The starting design was a nanobody (VHH) set against an SH3 domain-containing protein from Algimonas, which it met mainly through CDR2.

Target sequence: MSSTQKLTLTATATLGGLYHVDADKTPSGFAVPRFVSLKFGKVNARTGPSRNHSIAYQYQRRGLPVIVVAETEMWRKVRDISGDEAWVRKPALSGEKFAVLTTEATLYAKPDASARSLARIEQGALVQLETCSSDGYCLIRTDNGIKGFTEKHALWGAQNID

Starting nanobody: QVKLEESGGGSVQAGGSLRLSCAASGHISSFVYMGWFRQVPGKEREGVARINRLANKLWYADSVRDRFTISQDNAKNTVYLQMNSLKLEDTAIYYCTLAQIDFLRGRIEDEVWGQGTQVTVSS

Predicted structure:
């Protein structure tokens, strides 16, 4: 075990208990649940859907994927990779798709473990999610612009949750 | 084995500042949370500030929000607590902690604690 790079989390560990709402029944017109991402480098997460509710914690990671699990007109209840839920303002979220590596992983030239290795990606890295295929691979882009394929199960943010 | 070493405690007058440091040795990659608790003798231990290392998510107790800042230096496996505008009620032993999450049970497990460092605020 690489002791300096491993986390105990799996990509699916925090996805249980999601209640589905069809797009035509939500304030946003999008289905719940769904993955979204943080638009800003500082986002307050509150105990309820108003500015009068206390701040539970602050996110400091632009692009962090989160799951919208409930909505009001101007607020979104989000669940993060740690399983915590809190309310953020609608404008603090983006539809851009990102994922976090839950383990160290290899970036491949093709969606195939026998393909040429392009890079190693560290646990906890944030990547842009392009597409995922039924064969269990996703095309991702690193923050320095390298595109390649890695296994879907290593990516929190890539799961089919609807 | 993971070990935590706190430093930076001491005495300061009210309104002053201190910076606590906590250096971790060993393999800490499986620990999601790093943070600070404090304890006044005869009272229950209370959380002060915490970083979730996966989300870079910062939590503060209401009593210290806007006065204390938690930060980390991953290259040094060190977490810091910058304490400004100190009050008499901030006097306590401050403990650095690491913790894992047991996602099967949905709770924090396997906490590691430092020995603590005394912070004393005087008028």
């Amino acid at each position: 075990m690489s002791s300096t790079q491993k986390l105990t989390l799996t990509a699916t560990a925090t996805l249980g208990g999601l209640y589905h709402v069809d797009a035509d029944k939500t304030p946003s017109g999008f289905a719940v649940p769904r993955f979204v991402s943080l638009k800003f480098g500082k986002v307050n997460a509150r105990t309820g859907p108003s500015r009068n509710h206390s701040i539970a914690y602050q996110y400091q990671r632009r692009g962090l994927p989160v799951i919208v699990v409930a909505e009001t007109e101007m607020w979104r209840k989000v669940r993060d990779i740690s399983g915590d839920e809190a309310w953020v303002r609608k404008p603090a979220l983006s539809g851009e798709k990102f994922a976090v590596l839950t383990t160290e992983a290899t970036l491949y030239a093709k969606p195939d473990a026998s393909a040429r290795s392009l890079a190693r990606i560290e646990q906890g890295a944030l990547v842009q999610l392009e597409t995922c295929s039924s064969d269990g691979y996703c095309l991702i882009r690193t923050d320095n612009g390298i595109k390649g394929f890695t296994e879907k199960h290593a990516l929190w943010g890539a799961q089919n949750i609807d | 084995q993971v070990k935590l070493e706190e430093s930076g405690g001491g005495s300061v007058q009210a309104g002053g500042s201190l910076r606590l440091s906590c250096a971790a040795s060993g393999h800490i990659s499986s620990f999601v949370y790093m943070g600070w608790f404090r304890q006044v003798p005869g009272k229950e231990r209370e959380g002060v500030a915490r970083i979730n290392r996966l989300a870079n998510k910062l939590w503060y107790a209401d009593s210290v929000r806007d006065r204390f800042t938690i930060s980390q230096d991953n290259a040094k496996n060190t977490v810091y607590l910058q304490m400004n505008s100190l009050k008499l009620e901030d006097t306590a032993i401050y403990y650095c902690t690491l913790a894992q999450i047991d996602f099967l049970r949905g709770r924090i497990e396997d906490e590691v604690w430092g020995q603590g460092t005394q912070v004393t605020v005087s008028s």

All structures and outcomes here were predicted by a model, and none was measured. Numbering is sequential along each chain, not by an antibody scheme.

Binder Asn56 and Leu58 made backbone-to-backbone hydrogen bonds with target Gln60 and Gln58, respectively. Between them, binder Lys57 lay against target Tyr57 and Tyr59 and formed salt bridges with target Asp80 and Asp84. Binder Leu54 rested on target Leu7 and Ile81, binder Ala55 on target Leu64, and CDR3's Phe103 on target Leu9 and Ser82.

## Design 1: N52K

N52K came out behind the start in the prediction. Binder Asn52 had hydrogen-bonded to target Ser82, and with lysine the nanobody could not be placed reliably. A long, charged side chain may have fitted poorly there.

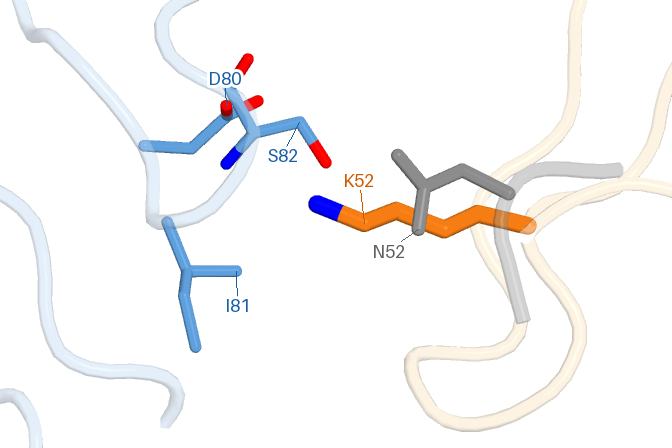
N52K laid onto the earlier pose, with the old side chain gray, the new one orange, and target Asp80, Ile81 and Ser82 blue. In every panel, a dashed line is a polar contact in that particular model; a bond that most other predictions lack is treated as absent in the text.

## Design 2: Y33L/A55Y/K57R/I101L

Predicted binding was weaker with Y33L/A55Y/K57R/I101L, and no dependable pose emerged. Tyrosine may have crowded target Leu64, or arginine may have met the target aspartates awkwardly, but the four effects could not be separated.

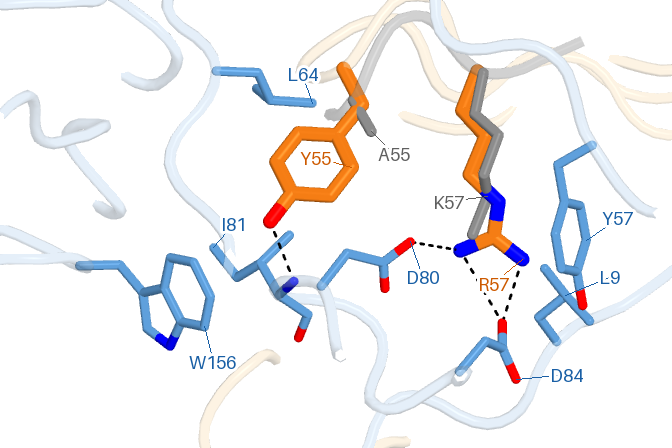
K57R and A55Y near target Tyr57, Leu64, Asp80 and Asp84.

## Design 3: F31L

F31L was predicted to boost binding and became the running best. In CDR1, Phe31 had lacked a consistent contact, whereas leucine leaned on target Gln123. The nanobody shifted, letting its Ser30 hydrogen-bond to that glutamine's backbone and its Tyr33 engage target Leu9 and Ser82, so the benefit may have been partly indirect.

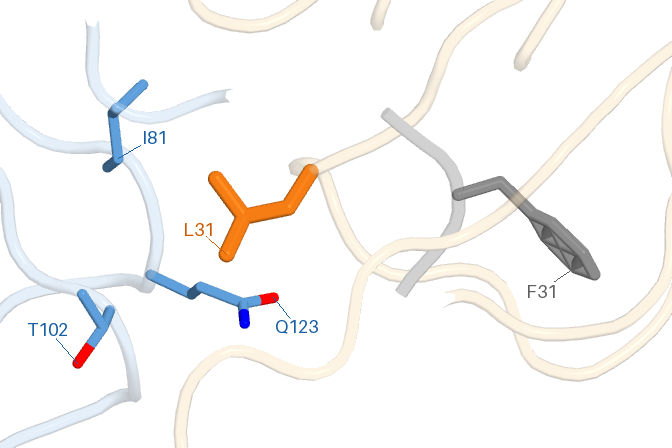
F31L near target Ile81, Thr102 and Gln123, with the old binder laid onto the new pose.

## Design 4: S30I

Adding S30I strengthened predicted binding, and the edit was kept. Isoleucine gave up serine's side-chain hydrogen bond but retained the backbone one to target Gln123, while covering target Gln123 and Gly124. Binder Ser29 also gained a hydrogen bond to that glutamine, and binder Leu31 reached target Thr102. Closer CDR1 packing plausibly outweighed contacts lost at target Leu7 and Leu9.

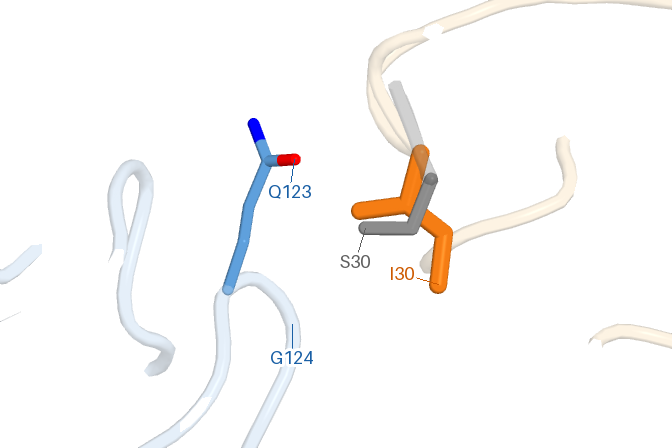
S30I beside target Gln123 and Gly124.

## Design 5: L31Q/L54Q/W59V/G106N

L31Q/L54Q/W59V/G106N fell far behind the running best in the prediction, with no trustworthy pose. Binder Leu31 had touched target Thr102, and binder Leu54 had nestled among target Ile81, Val100 and Gly124. The other two positions had only grazed the target, so making the leucines polar was the likelier cause, though unproven.

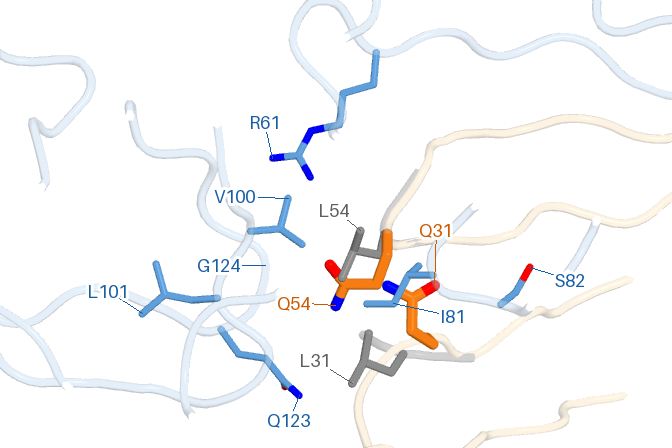
L54Q and L31Q laid onto the earlier pose, near target Ile81, Val100 and Gly124.

## Design 6: S29T/N56T/L58T/I101M

By the model, S29T/N56T/L58T/I101M was far less likely to bind, and its placement was uncertain. The original residues had contacted target Gln123, Gln60, Gln58 and Ser82. Threonine branches close to the backbone, so two of them may have disturbed CDR2's fit around target Gln60, but no edit was isolated.

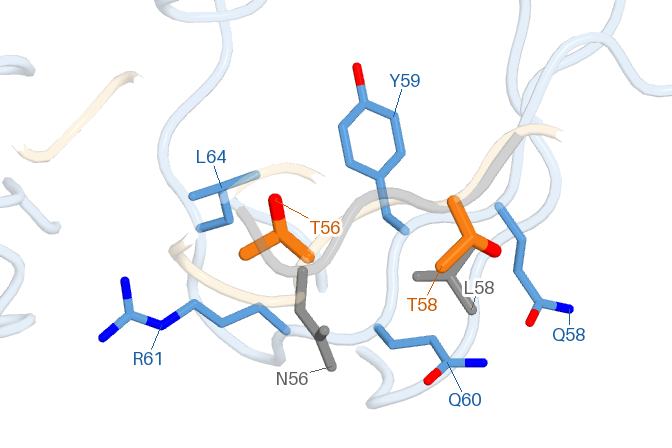
N56T and L58T laid onto the earlier pose, along target Gln58, Tyr59 and Gln60.

## Design 7: A55L

A55L came out ahead in the prediction and was carried forward. Alanine had reached only target Leu64, while leucine also met target Asp80 and Ile81. It probably filled spare room beside the salt bridges, enough to offset CDR1 contacts lost at target Gln123 as the pose moved.

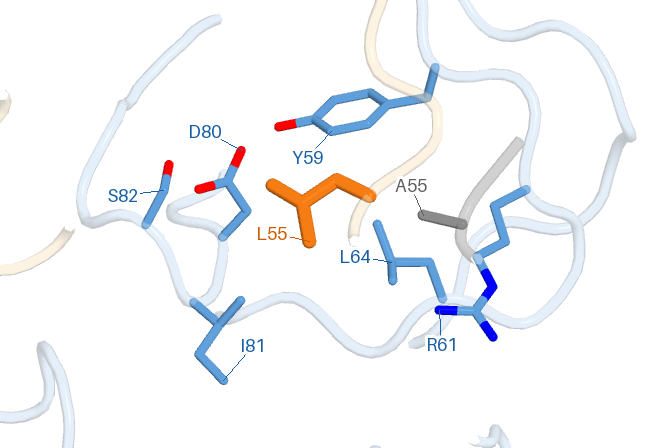
A55L among target Leu64, Asp80 and Ile81.

## Design 8: I108V

I108V left predicted binding essentially unchanged and was not adopted. Neither side chain at this CDR3 position held a lasting contact with the target.

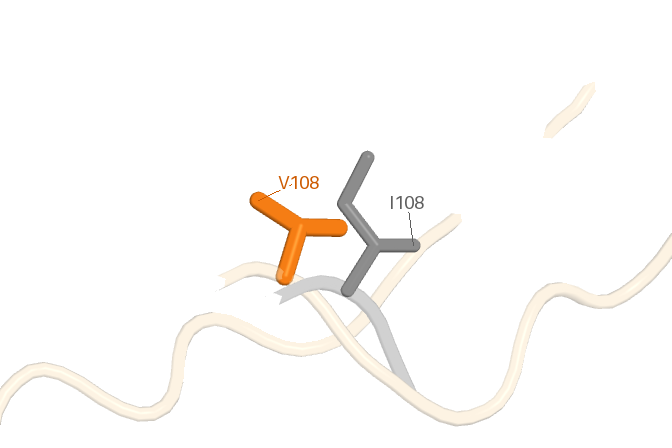
I108V, with no target residue close enough to draw.

## Design 9: L54W/N56W/K57T

L54W/N56W/K57T was predicted to diminish binding greatly and gave no reliable pose. It put bulky rings where the binder had met target Gly124 and Gln60, and removed the charge that had paired with target Asp80 and Asp84. Either crowding or lost salt bridges could have been responsible.

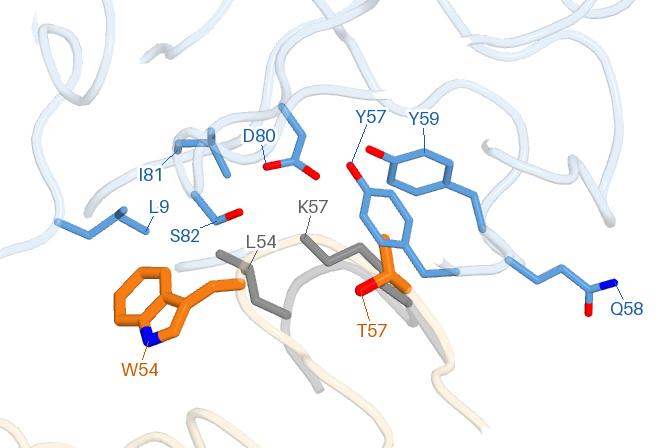
K57T and L54W laid onto the earlier pose, near target Tyr57, Tyr59, Asp80 and Ile81.

## Design 10: N52T/I108V/E111A

N52T/I108V/E111A gave stronger predicted binding and became the running best. None of these positions steadily touched the target just before or after the edits, so their own contacts did not explain the gain. In the shifted pose, binder Ile30 met target Thr102 and Gln123, and binder Leu31 traded target Leu9 for Ile81.

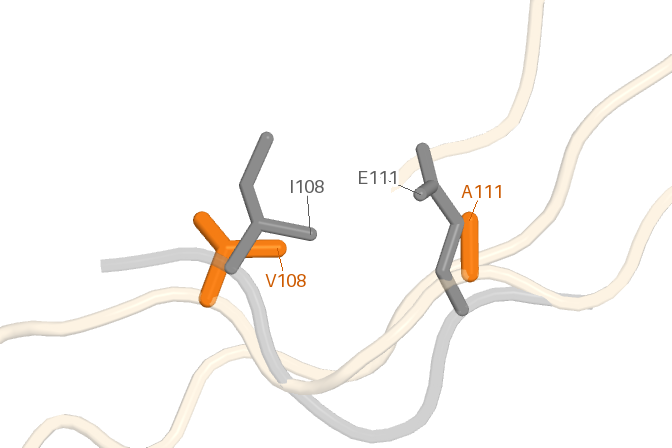
I108V and E111A, with the old binder laid onto the new pose and no target residue near enough to draw.

## Design 11: K57A

K57A made the nanobody less likely to bind, by the model. Alanine still touched target Tyr59 but lost the contact with target Tyr57, both salt bridges and a hydrogen bond to target Ser82. Lysine seemed to do two jobs, laying its hydrocarbon stem against the rings and bringing its charged tip to the aspartates.

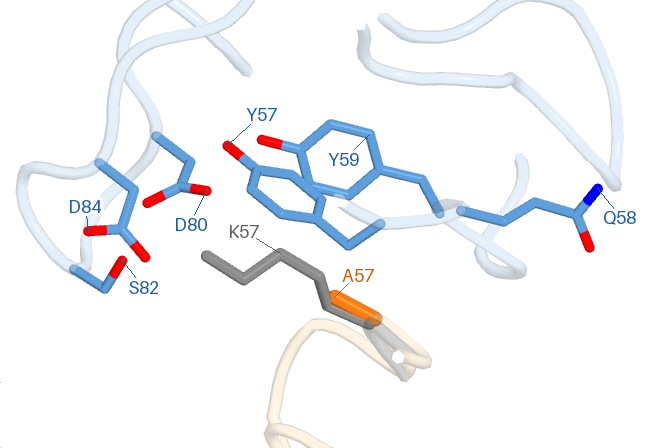
K57A facing target Tyr57, Tyr59, Asp80 and Asp84.

## Design 12: Y33A/R53I/F103W/A111E

Y33A/R53I/F103W/A111E moved ahead in the prediction and was kept, restoring binder Glu111. Binder Phe103 had by then rested on target Thr10 and Ile81. Tryptophan spread across target Thr14, Ile81, Thr102 and Trp156, and its backbone hydrogen-bonded to that of Thr14. Binder Phe37 and Val108 also picked up target Leu7 and Leu9, respectively. The larger ring offered a plausible explanation, but it was never tested alone.

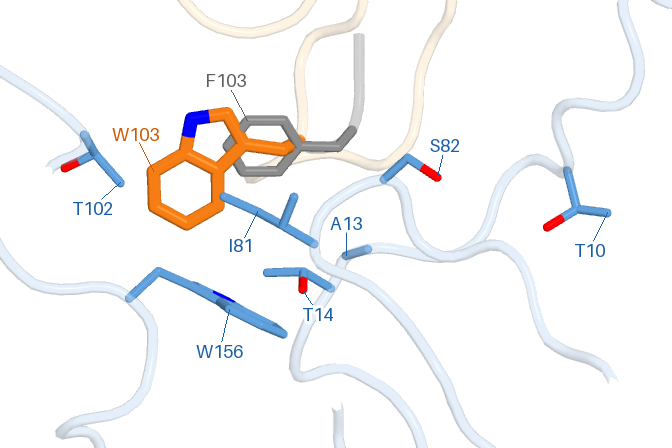
F103W among target Thr14, Ile81, Thr102 and Trp156.

## Design 13: K57Y/L104H/V108T

Predicted binding was far weaker after K57Y/L104H/V108T, with no convincing pose. The edits removed lysine's charge, replaced a leucine that had brushed target Ala13, and put a hydroxyl where valine had met target Leu9. Their shares of the loss were unclear from this design.

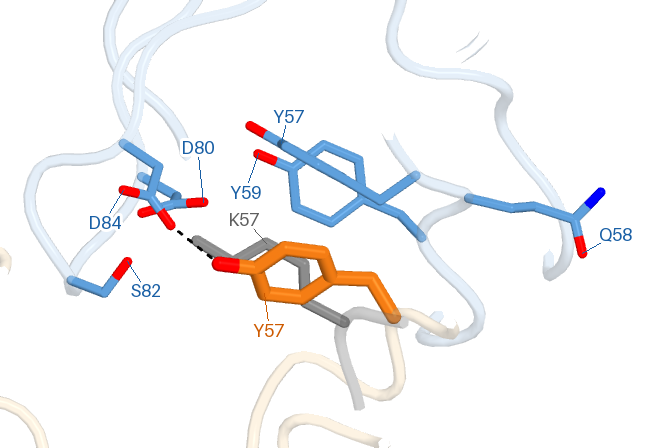
K57Y near target Tyr57, Tyr59, Asp80 and Asp84.

## Design 14: L55R

L55R landed far behind in the prediction and could not be positioned with confidence. Leucine had fitted against target Leu64, Asp80 and Ile81. Despite the nearby aspartate, this partly greasy site apparently could not accommodate a long, charged arginine.

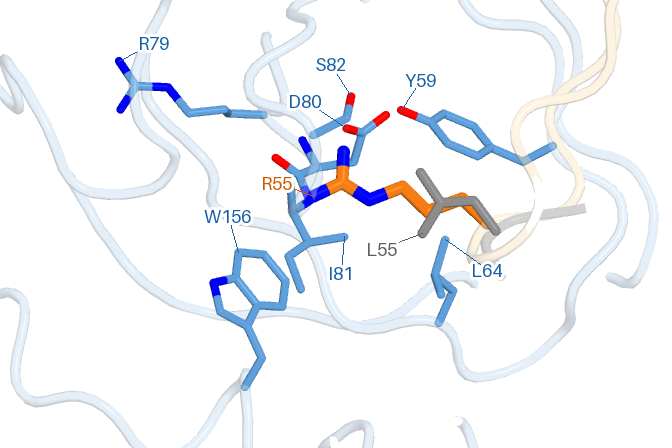
L55R laid onto the earlier pose, near target Leu64, Asp80 and Ile81.

## Design 15: K57Y

K57Y alone was predicted to diminish binding sharply, again without a reliable pose, so it could have accounted for design 13. Like alanine, tyrosine could not form salt bridges with target Asp80 and Asp84, and its bulk may explain the larger loss.

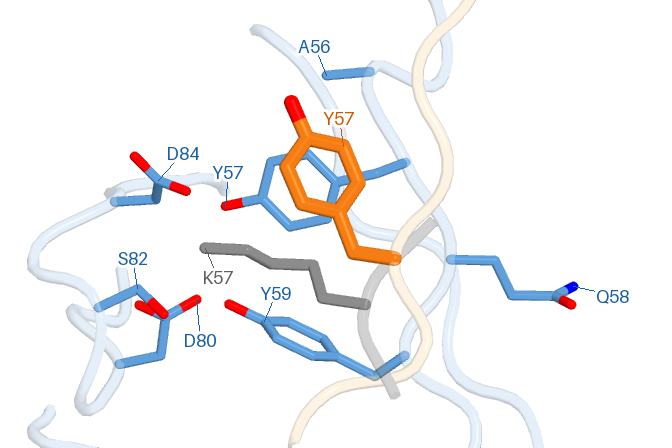
K57Y beside target Tyr59, Asp80, Ser82 and Asp84.

## Design 16: N56Q

N56Q came out about level with the running best in the prediction and was not kept. Glutamine preserved the backbone pairing and packing with target Gln60, lost asparagine's side-chain hydrogen bond, and added contact with target Arg61. That side-chain bond therefore appeared replaceable.

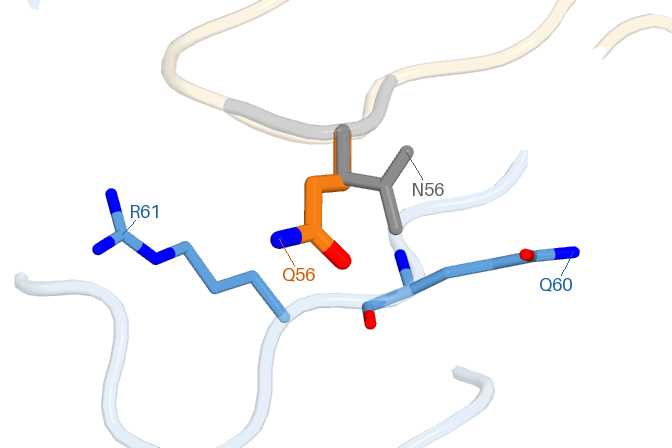
N56Q beside target Gln60 and Arg61.

## What the predictions favored

Design 12 was the overall best, with a confidently modelled interface and far stronger predicted binding than the start. It carried S30I/F31L/Y33A/N52T/R53I/A55L/F103W/I108V.

Final nanobody: QVKLEESGGGSVQAGGSLRLSCAASGHISILVAMGWFRQVPGKEREGVARITILLNKLWYADSVRDRFTISQDNAKNTVYLQMNSLKLEDTAIYYCTLAQIDWLRGRVEDEVWGQGTQVTVSS

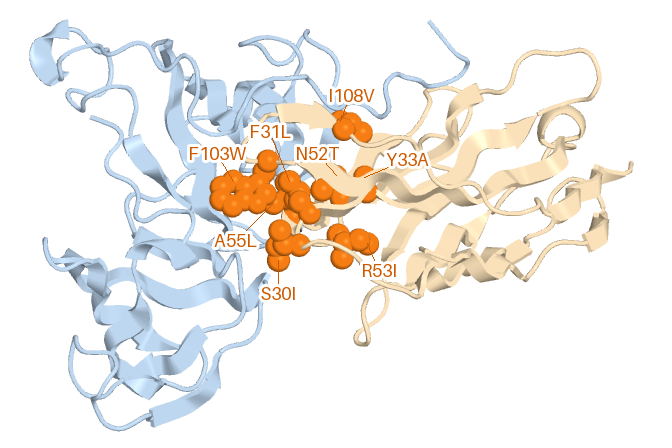
The final complex, with the target pale blue, the binder pale orange, and side chains that differ from the start as orange spheres.

The predictions favored a CDR2 whose backbone at positions 56 and 58 paired with target Gln60 and Gln58, with binder Lys57 reaching across the target tyrosines to Asp80 and Asp84. Either asparagine or glutamine suited binder position 56. Around this core, single edits supported medium-sized hydrophobic side chains: binder Leu55 against target Leu64 and Ile81, and binder Ile30 and Leu31 near target Ile81, Thr102 and Gln123. Binder Leu54 and Trp103 also made broad contacts, though their support came only from combined edits.

The clearest things to avoid in the binder, by these predictions, were replacing Lys57 with alanine or tyrosine and putting a long, positive side chain at 52 or 55. Polar replacements for the contacting leucines and large aromatics at 54 to 56 also looked unfavorable, although they were tried only in combination.